Scientist: A serine stands out at this site on the target, an acyl carrier protein from Flavobacteriaceae. It sits in the Asp-Ser-Leu motif, where such proteins carry their phosphopantetheine arm.

The target sequence is: MEESIIKHIEQELANEEIEDGLELTDDLLGSGILDSLGMMKLISFIEEAYSIQVAPEEMVIENFMTVESICKYINSKV

The starting nanobody is: QVQLVESGGGLVQVGGSLRLSCVVSGSVSSLNFVGWYRQAPGKRREMVADIFSDRYILYAGSVKGRFTISRDNAKKTSYLQMNNVKPEDTGVYYCRLQLSGDYWGQGTQVTVSS

This is the structural model for those sequences.
């Protein structure tokens, strides 16, 4: 799961190459790895890839700030 | 050339309400990807709310259910409605536009008093 999400971010969503690789705890928005469009695309990708819907009350940054948070969130839904 | 100007900050009592405004000027066609951030003294700047689209609006967990981000594209203005404010909401509030560039306002001070 982590590797798949990291690969998608690196290959499809990041506007620039990530030179040192993406860490599970990197703040995706705060560091500039993703812009707002990239984060929207990431959330959409997660919904499709894992067949989940993010409820409005679950749209909180703590769920999507890092790859680690995203994986914990997905596991809580599947 | 894009400029963001926040307003509406000030003193508010615990449990009270305040509405912040961010007026965007310059060559901007829409306010998609507008957000609000805040910084308390001695702390890192943190995300409060961000509008990605009509469907994707992201909040910090600490403000979810109390704050509402909105926008008026005709007026090129974003709003942050702050309800039931708490002492921990004290700080400088910045609006951010992240589209073809990364633009920040100068900030507006919000002080929550008991």
């Amino acid at each position: 799961m982590e590797e798949s999400i990291i690969k998608h971010i690196e290959q499809e969503l990041a506007n620039e190459e990530i030179e040192d690789g993406l860490e599970l705890t990197d703040d995706l928005l705060g560091s500039g790895i993703l812009d707002s469009l990239g984060m929207m695309k990431l959330i959409s990708f997660i919904e499709e890839a894992y067949s989940i819907q993010v409820a409005p009350e679950e749209m909180v940054i703590e769920n999507f700030m890092t790859v680690e948070s995203i994986c914990k969130y997905i596991n809580s839904k599947v | 050339q894009v400029q963001l100007v926040e307003s509406g900050g000030g003193l508010v009592q615990v449990g009270g309400s305040l509405r912040l405004s961010c007026v965007v000027s310059g060559s901007v066609s829409s306010l998609n990807f507008v957000g609000w951030y805040r910084q308390a003294p001695g702390k890192r700047r943190e995300m409060v709310a961000d509008i990605f689209s009509d469907r994707y609006i992201l909040y910090a967990g600490s403000v979810k259910g109390r704050f509402t981000i909105s926008r008026d594209n005709a007026k090129k203005t974003s709003y942050l409605q702050m309800n039931n404010v708490k002492p921990e909401d004290t700080g400088v509030y910045y609006c951010r536009l992240q589209l073809s560039g990364d633009y920040w306002g100068q900030g507006t001070q919000v002080t929550v008093s008991s």

How do they meet?

Colleague: Numbering each chain sequentially, without an antibody scheme, all three binder CDRs reach that serine, target Ser36. CDR2 also covers target Met40 and the Met59 to Ile61 stretch. Every structure and effect on binding here is a computer prediction rather than a measurement.

Scientist: Then what about giving the binder valine in place of Phe52, phenylalanine in place of Leu58 and asparagine in place of Gln98?

Colleague: Phe52 touches target Ser36, Met39 and Met40, Leu58 covers target Met59 to Ile61, and Gln98 meets target Asp35 and Ser36. The candidate scores below the start. Its pose is too uncertain to explain why.

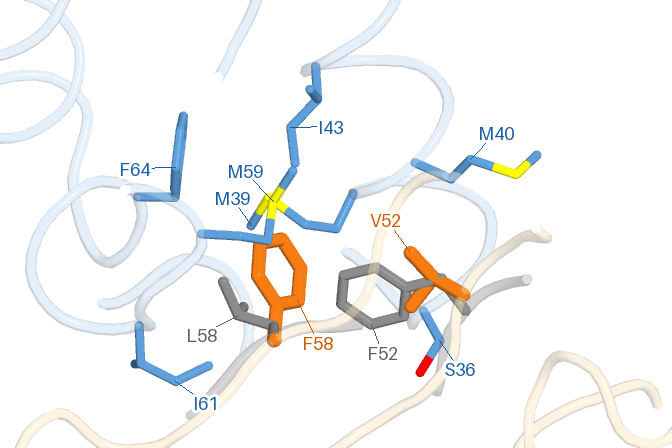
The Leu58 and Phe52 edits, old side chains gray and new orange, with target residues including Met40 and Met59 in blue. Throughout, dashed lines are the polar contacts of just the one model drawn; a bond that most other predictions lack is treated as absent in the text.

Scientist: And histidine in place of Phe33, proline in place of Asp50 and tryptophan in place of Phe52?

Colleague: All three originals contact target Ser36, and CDR1's Phe33 also touches target Leu37. This is expected to hurt. No reliable pose emerges, leaving the cause open.

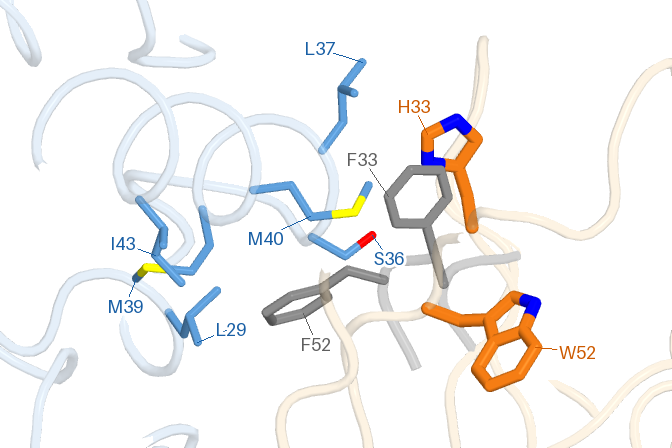
The Phe52 and Phe33 edits near target Ser36, Leu37 and Met40.

Scientist: Proline in place of Ile57?

Colleague: This CDR2 residue only grazes target Met59. The edit is predicted to strengthen binding and gives our working design. Proline adds no contact itself, but binder Arg55 gains target Ile43 and Ser44 while binder Tyr56 loses target Met40 and Ile43. A stiffer backbone may reposition its neighbors.

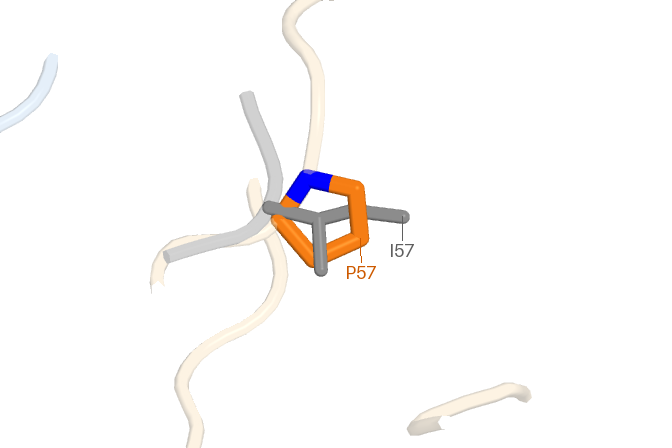
Proline in place of binder Ile57.

Scientist: Leucine in place of both Asp50 and Phe52, with glycine in place of Ser53?

Colleague: Asp50 hydrogen-bonds to target Ser36, Phe52 touches target Ser36, Met40 and Met59, and Ser53 brushes target Met40. The predicted effect is positive, and all three carry forward. Both leucines rest against target Ser36, and CDR3 gains backbone hydrogen bonds to target Asp35 and Ser36. Avoiding a buried charge might help, though no edit is isolated.

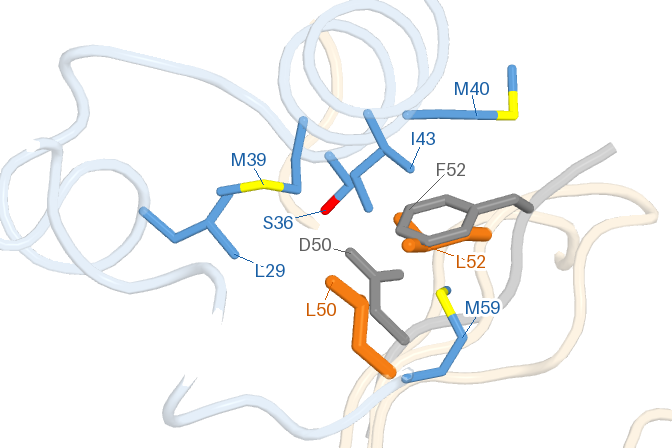
The Phe52 and Asp50 edits near target Ser36 and Met40.

Scientist: Isoleucine in place of Phe33, tyrosine in place of Arg55 and phenylalanine in place of Tyr56?

Colleague: Phe33 spans target Ser36, Leu37 and Met40, Arg55 forms a salt bridge with target Glu47, and Tyr56 touches target Pro56 and Met59. The candidate scores far below the working design. Isoleucine keeps only target Leu37 and the salt bridge disappears; either loss could matter.

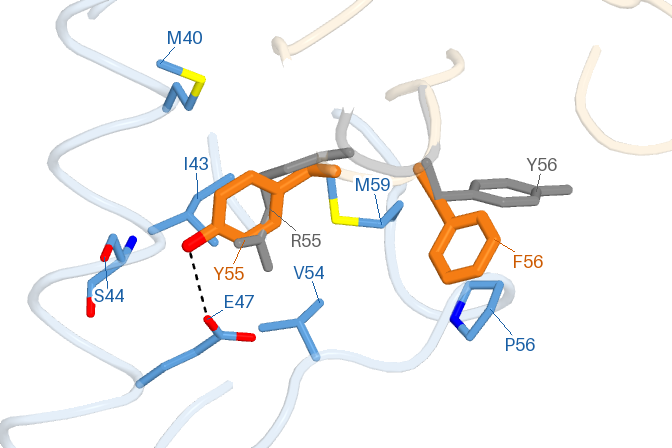
The Arg55 and Tyr56 edits near target Glu47 and Pro56.

Scientist: Tyrosine in place of Leu52, threonine in place of Leu58 and phenylalanine in place of Leu99?

Colleague: These leucines touch target Met40, Phe64 and Leu37 respectively, among other contacts. The edits are predicted to destabilize the complex greatly. Without a dependable pose, contacts cannot explain it.

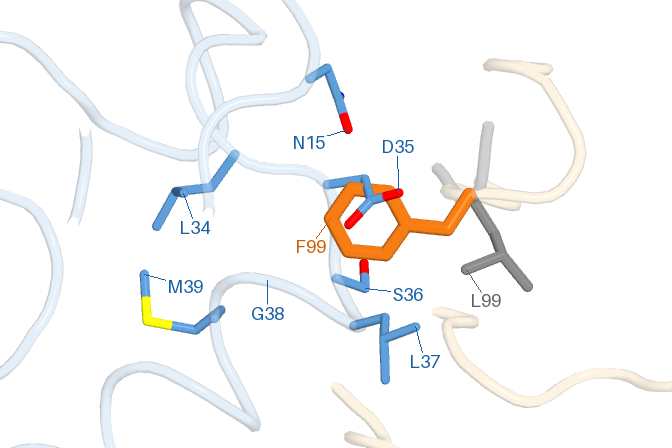
The Leu99 edit, overlaid on the earlier pose, near target Asp35 and Leu37.

Scientist: Methionine in place of Leu58 and histidine in place of Ser100?

Colleague: Leu58 sits against target Met59, Val60, Ile61 and Phe64, and Ser100's backbone bonds to target Asp35. Predicted binding is about unchanged, so neither is kept. Histidine loses that bond, while methionine preserves leucine's contacts, probably because it is similarly sized and nonpolar.

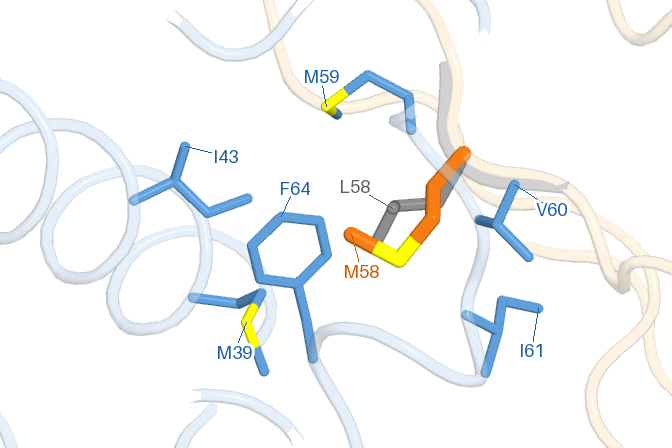
The Leu58 edit near target Met59, Ile61 and Phe64.

Scientist: Asparagine in place of Leu52 and lysine in place of Arg96?

Colleague: Leu52 lies against target Ser36 and Met40, while CDR3's Arg96 hardly reaches target Leu29. This is expected to hurt badly. Lysine gains a hydrogen bond to target Ser36, but asparagine retains only target Met40, plausibly a poor partner for a polar amide.

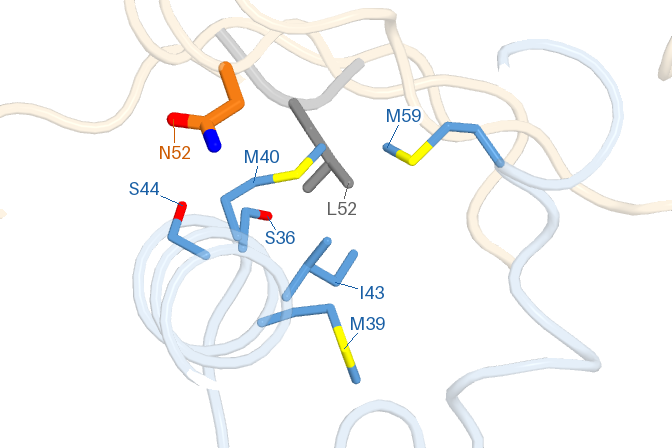
The Leu52 edit near target Ser36 and Met40.

Scientist: Glutamate in place of Gly101?

Colleague: This CDR3 glycine makes no lasting target contact. The candidate scores about level with the working design and is not adopted. Glutamate also stays clear of the target, which may explain the indifference.

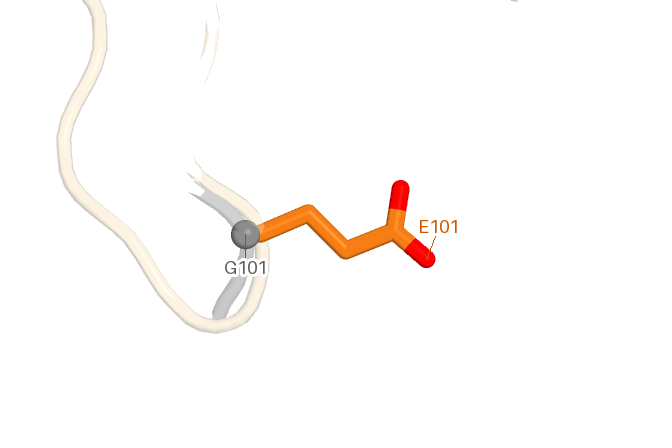
Glutamate in place of binder Gly101.

Scientist: Tyrosine in place of Phe33, phenylalanine in place of Leu52 and threonine in place of Gln98?

Colleague: The first two share target Ser36 and Met40, and Gln98 hydrogen-bonds to target Leu29, Leu34 and Ser36. The predicted effect is strongly negative. Both rings make contact, but threonine bonds only to target Ser36, and its neighbors lose target Asp35 and Leu37. A loosened CDR3 may contribute.

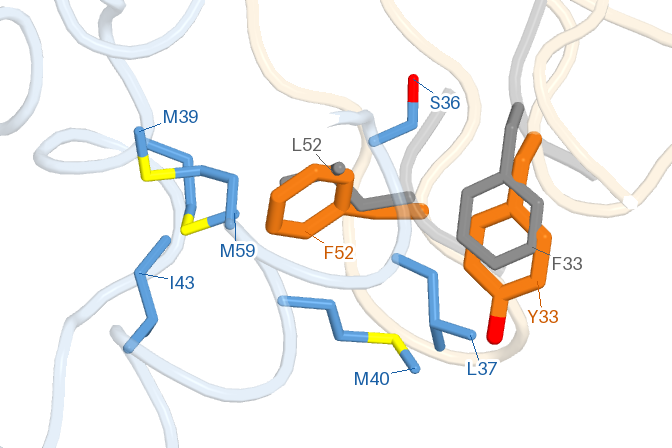
The Leu52 and Phe33 edits near target Leu37 and Met40.

Scientist: Leucine in place of Phe33, alone?

Colleague: The ring covers target Ser36, Leu37 and Met40. The edit is predicted to weaken binding sharply. Leucine misses target Met40, as isoleucine does, suggesting that the ring's reach matters.

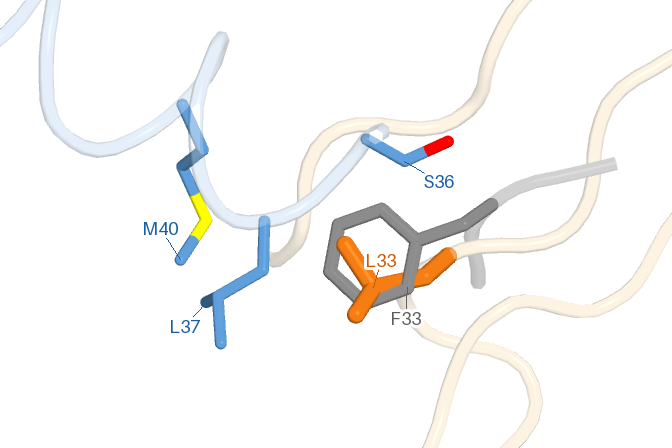
The Phe33 edit near target Ser36, Leu37 and Met40.

Scientist: Asparagine in place of Ser30 and glutamate in place of Gln98?

Colleague: CDR1's Ser30 has no steady partner, while Gln98 has its hydrogen bonds and rests on target Asp35. The candidate scores above the working design and replaces it. Asparagine stays off the target, and glutamate bonds to target Ser36's backbone and side chain. Those bonds may outweigh repulsion from nearby target Asp35, but the edits' effects cannot be separated.

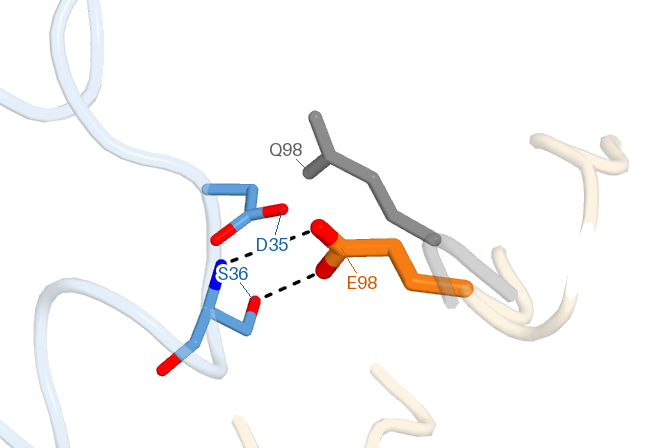
The Gln98 edit near target Asp35 and Ser36, with the old binder overlaid on the new pose.

Scientist: Valine in place of Leu58 and tryptophan in place of Tyr59?

Colleague: Leu58 reaches across target Met59 to Ile61 and onto Phe64, and Tyr59 pairs backbones with target Met59 and Ile61. This is expected to hurt considerably. The pairing survives, but valine falls short of target Phe64. Lost packing or tryptophan's bulk could be responsible.

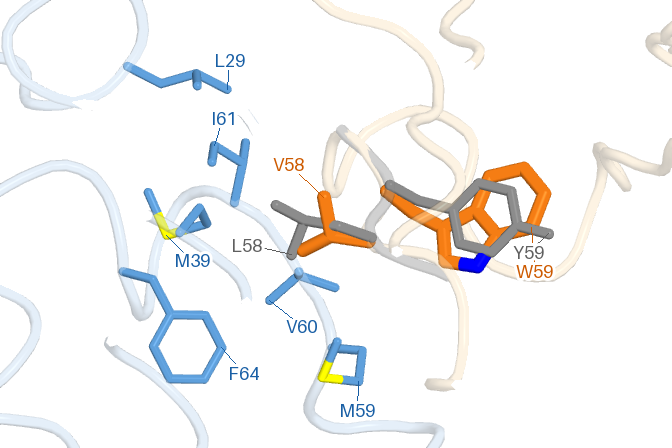
The Leu58 and Tyr59 edits near target Met59, Ile61 and Phe64.

Scientist: Serine in place of Leu50, again with tryptophan in place of Tyr59?

Colleague: Leu50 leans on target Ser36, and Tyr59 supplies the backbone pairing. The candidate scores far below the working design. Serine hydrogen-bonds to target Ser36 while binder Glu98 loses its bonds there, perhaps through competition, although tryptophan remains a suspect.

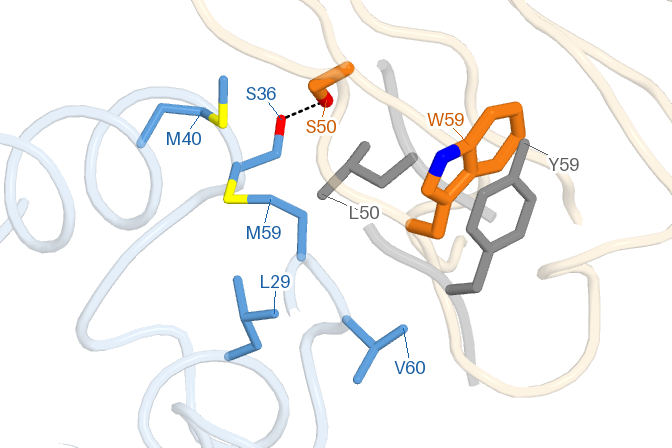
The Tyr59 and Leu50 edits near target Ser36 and Met59.

Scientist: Tryptophan in place of Arg55 and glycine in place of Leu58?

Colleague: Arg55 engages target Ile43, Ser44, Glu47 and Met59, and Leu58 covers its nonpolar patch. The pair is predicted to destabilize the complex severely. No trustworthy pose results, so blaming lost charge and packing is only a chemical inference.

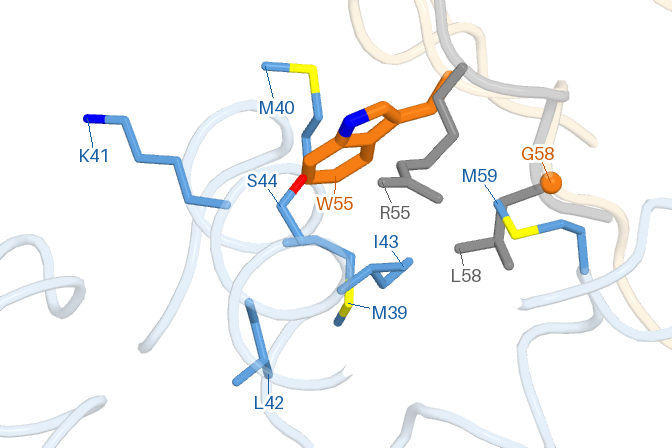
The Arg55 and Leu58 edits, overlaid on the earlier pose, near target Ile43 and Met59.

Scientist: Serine in place of Phe33, threonine in place of Pro57 and tyrosine in place of Glu98?

Colleague: Phe33 and Glu98 converge on target Ser36, while Pro57 skims target Met59. The predicted effect is heavily negative. Serine bonds to target Ser36 but abandons Leu37 and Met40, and tyrosine trades glutamate's hydrogen bonds for packing. Both losses plausibly contribute.

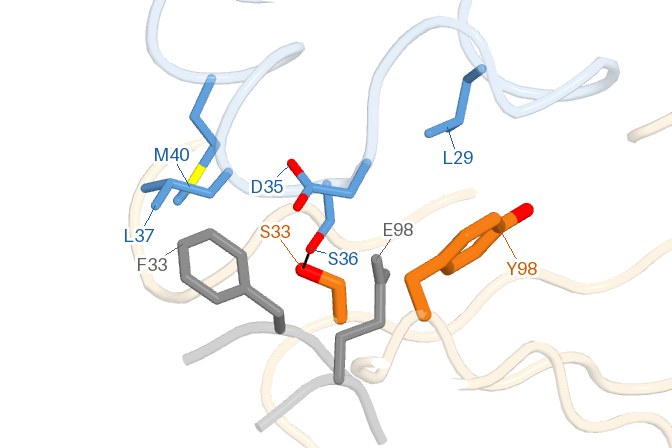
The Glu98 and Phe33 edits near target Ser36 and Leu37.

Scientist: Phenylalanine in place of Leu58, alone?

Colleague: Leucine touches target Met59, Val60, Ile61 and Phe64. The edit is predicted to weaken binding. The ring adds target Leu29, Met39 and Ile43, yet binder Leu52 loses target Met40, so the extra bulk may disturb the neighboring fit.

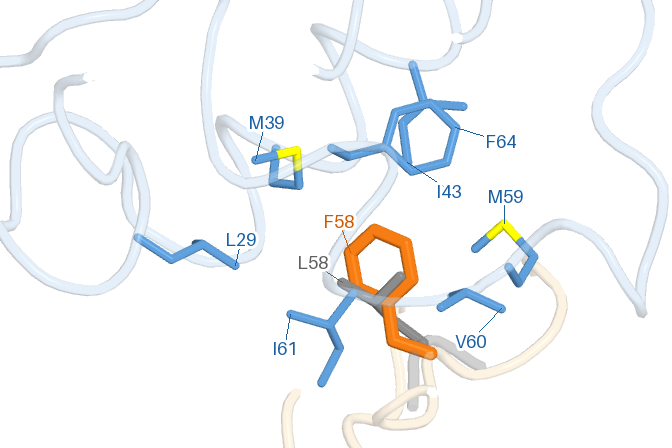
The Leu58 edit near target Met39, Ile43 and Phe64.

Scientist: Histidine in place of Leu50 and glutamate in place of Tyr59?

Colleague: Leu50 contacts target Ser36, and Tyr59 pairs with target Met59 and Ile61. This is expected to hurt greatly. The pairing persists and histidine hydrogen-bonds to target Ser36. As with aspartate and serine, a polar group may suit position 50 less than leucine does, though glutamate could share the blame.

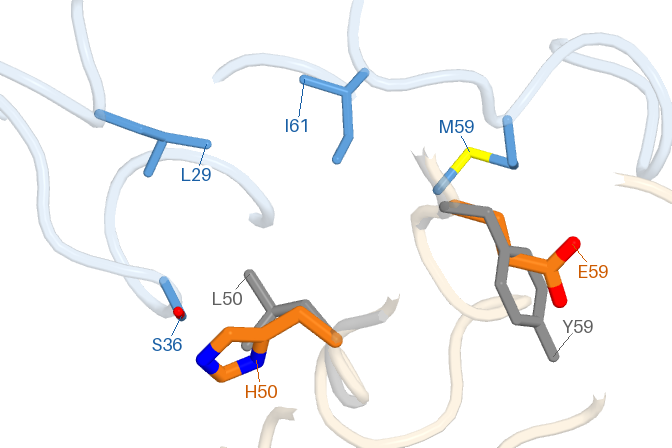
The Tyr59 and Leu50 edits near target Ser36 and Ile61.

Scientist: Tyrosine in place of Phe33, alone?

Colleague: Phenylalanine lies across target Ser36, Leu37 and Met40. The candidate scores below the working design. Tyrosine keeps the same contacts, so they do not explain it; burying its hydroxyl might carry a cost.

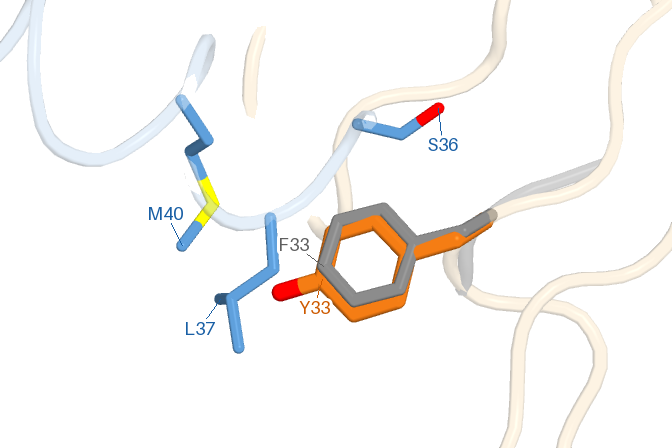
Tyrosine in place of Phe33 near target Ser36, Leu37 and Met40.

Scientist: Which design is best overall?

Colleague: The one carrying Asn30, Leu50, Leu52, Gly53, Pro57 and Glu98. It scores far above the start, with a confidently predicted interface.

Its sequence is: QVQLVESGGGLVQVGGSLRLSCVVSGSVSNLNFVGWYRQAPGKRREMVALILGDRYPLYAGSVKGRFTISRDNAKKTSYLQMNNVKPEDTGVYYCRLELSGDYWGQGTQVTVSS

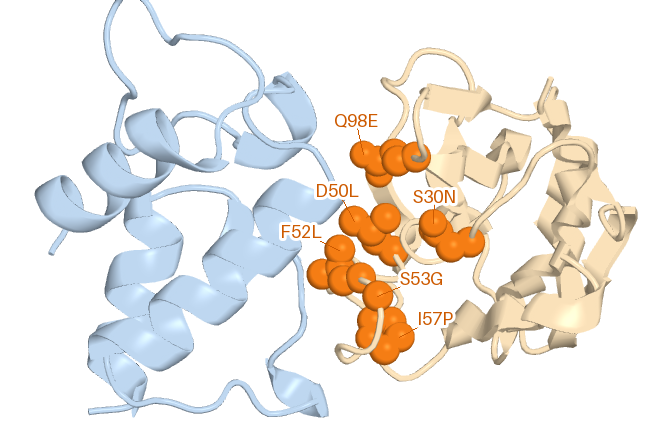
The final complex, target pale blue and binder pale orange, with side chains that differ from the start as orange spheres.

Scientist: So what does this target want from a binder?

Colleague: Around target Ser36, Leu37 and Met40, the predictions favor a nonpolar surface: phenylalanine at binder position 33 and leucines at 50 and 52, with binder Glu98 accepting hydrogen bonds from the serine. Support for those leucines and the glutamate comes only from combined edits.

Along target Met59 to Phe64, they favor a medium-sized nonpolar side chain at binder position 58, leucine or perhaps methionine, flanked by Pro57 and the backbone pairing of Tyr59. Binder Arg55 supplies a positive charge opposite target Glu47. The binder's framework residues Met47, Gly61 and Lys64 also make contact, though no candidate tests them.

The predictions argue against shrinking Phe33 or adding a hydroxyl to it, and against an aromatic ring at 58. Less directly, they disfavor polar residues at 50 and 52, short ones at 58, and replacing Arg55 or Tyr59. They favor side chains that fit their patch over ones that merely touch more of the target.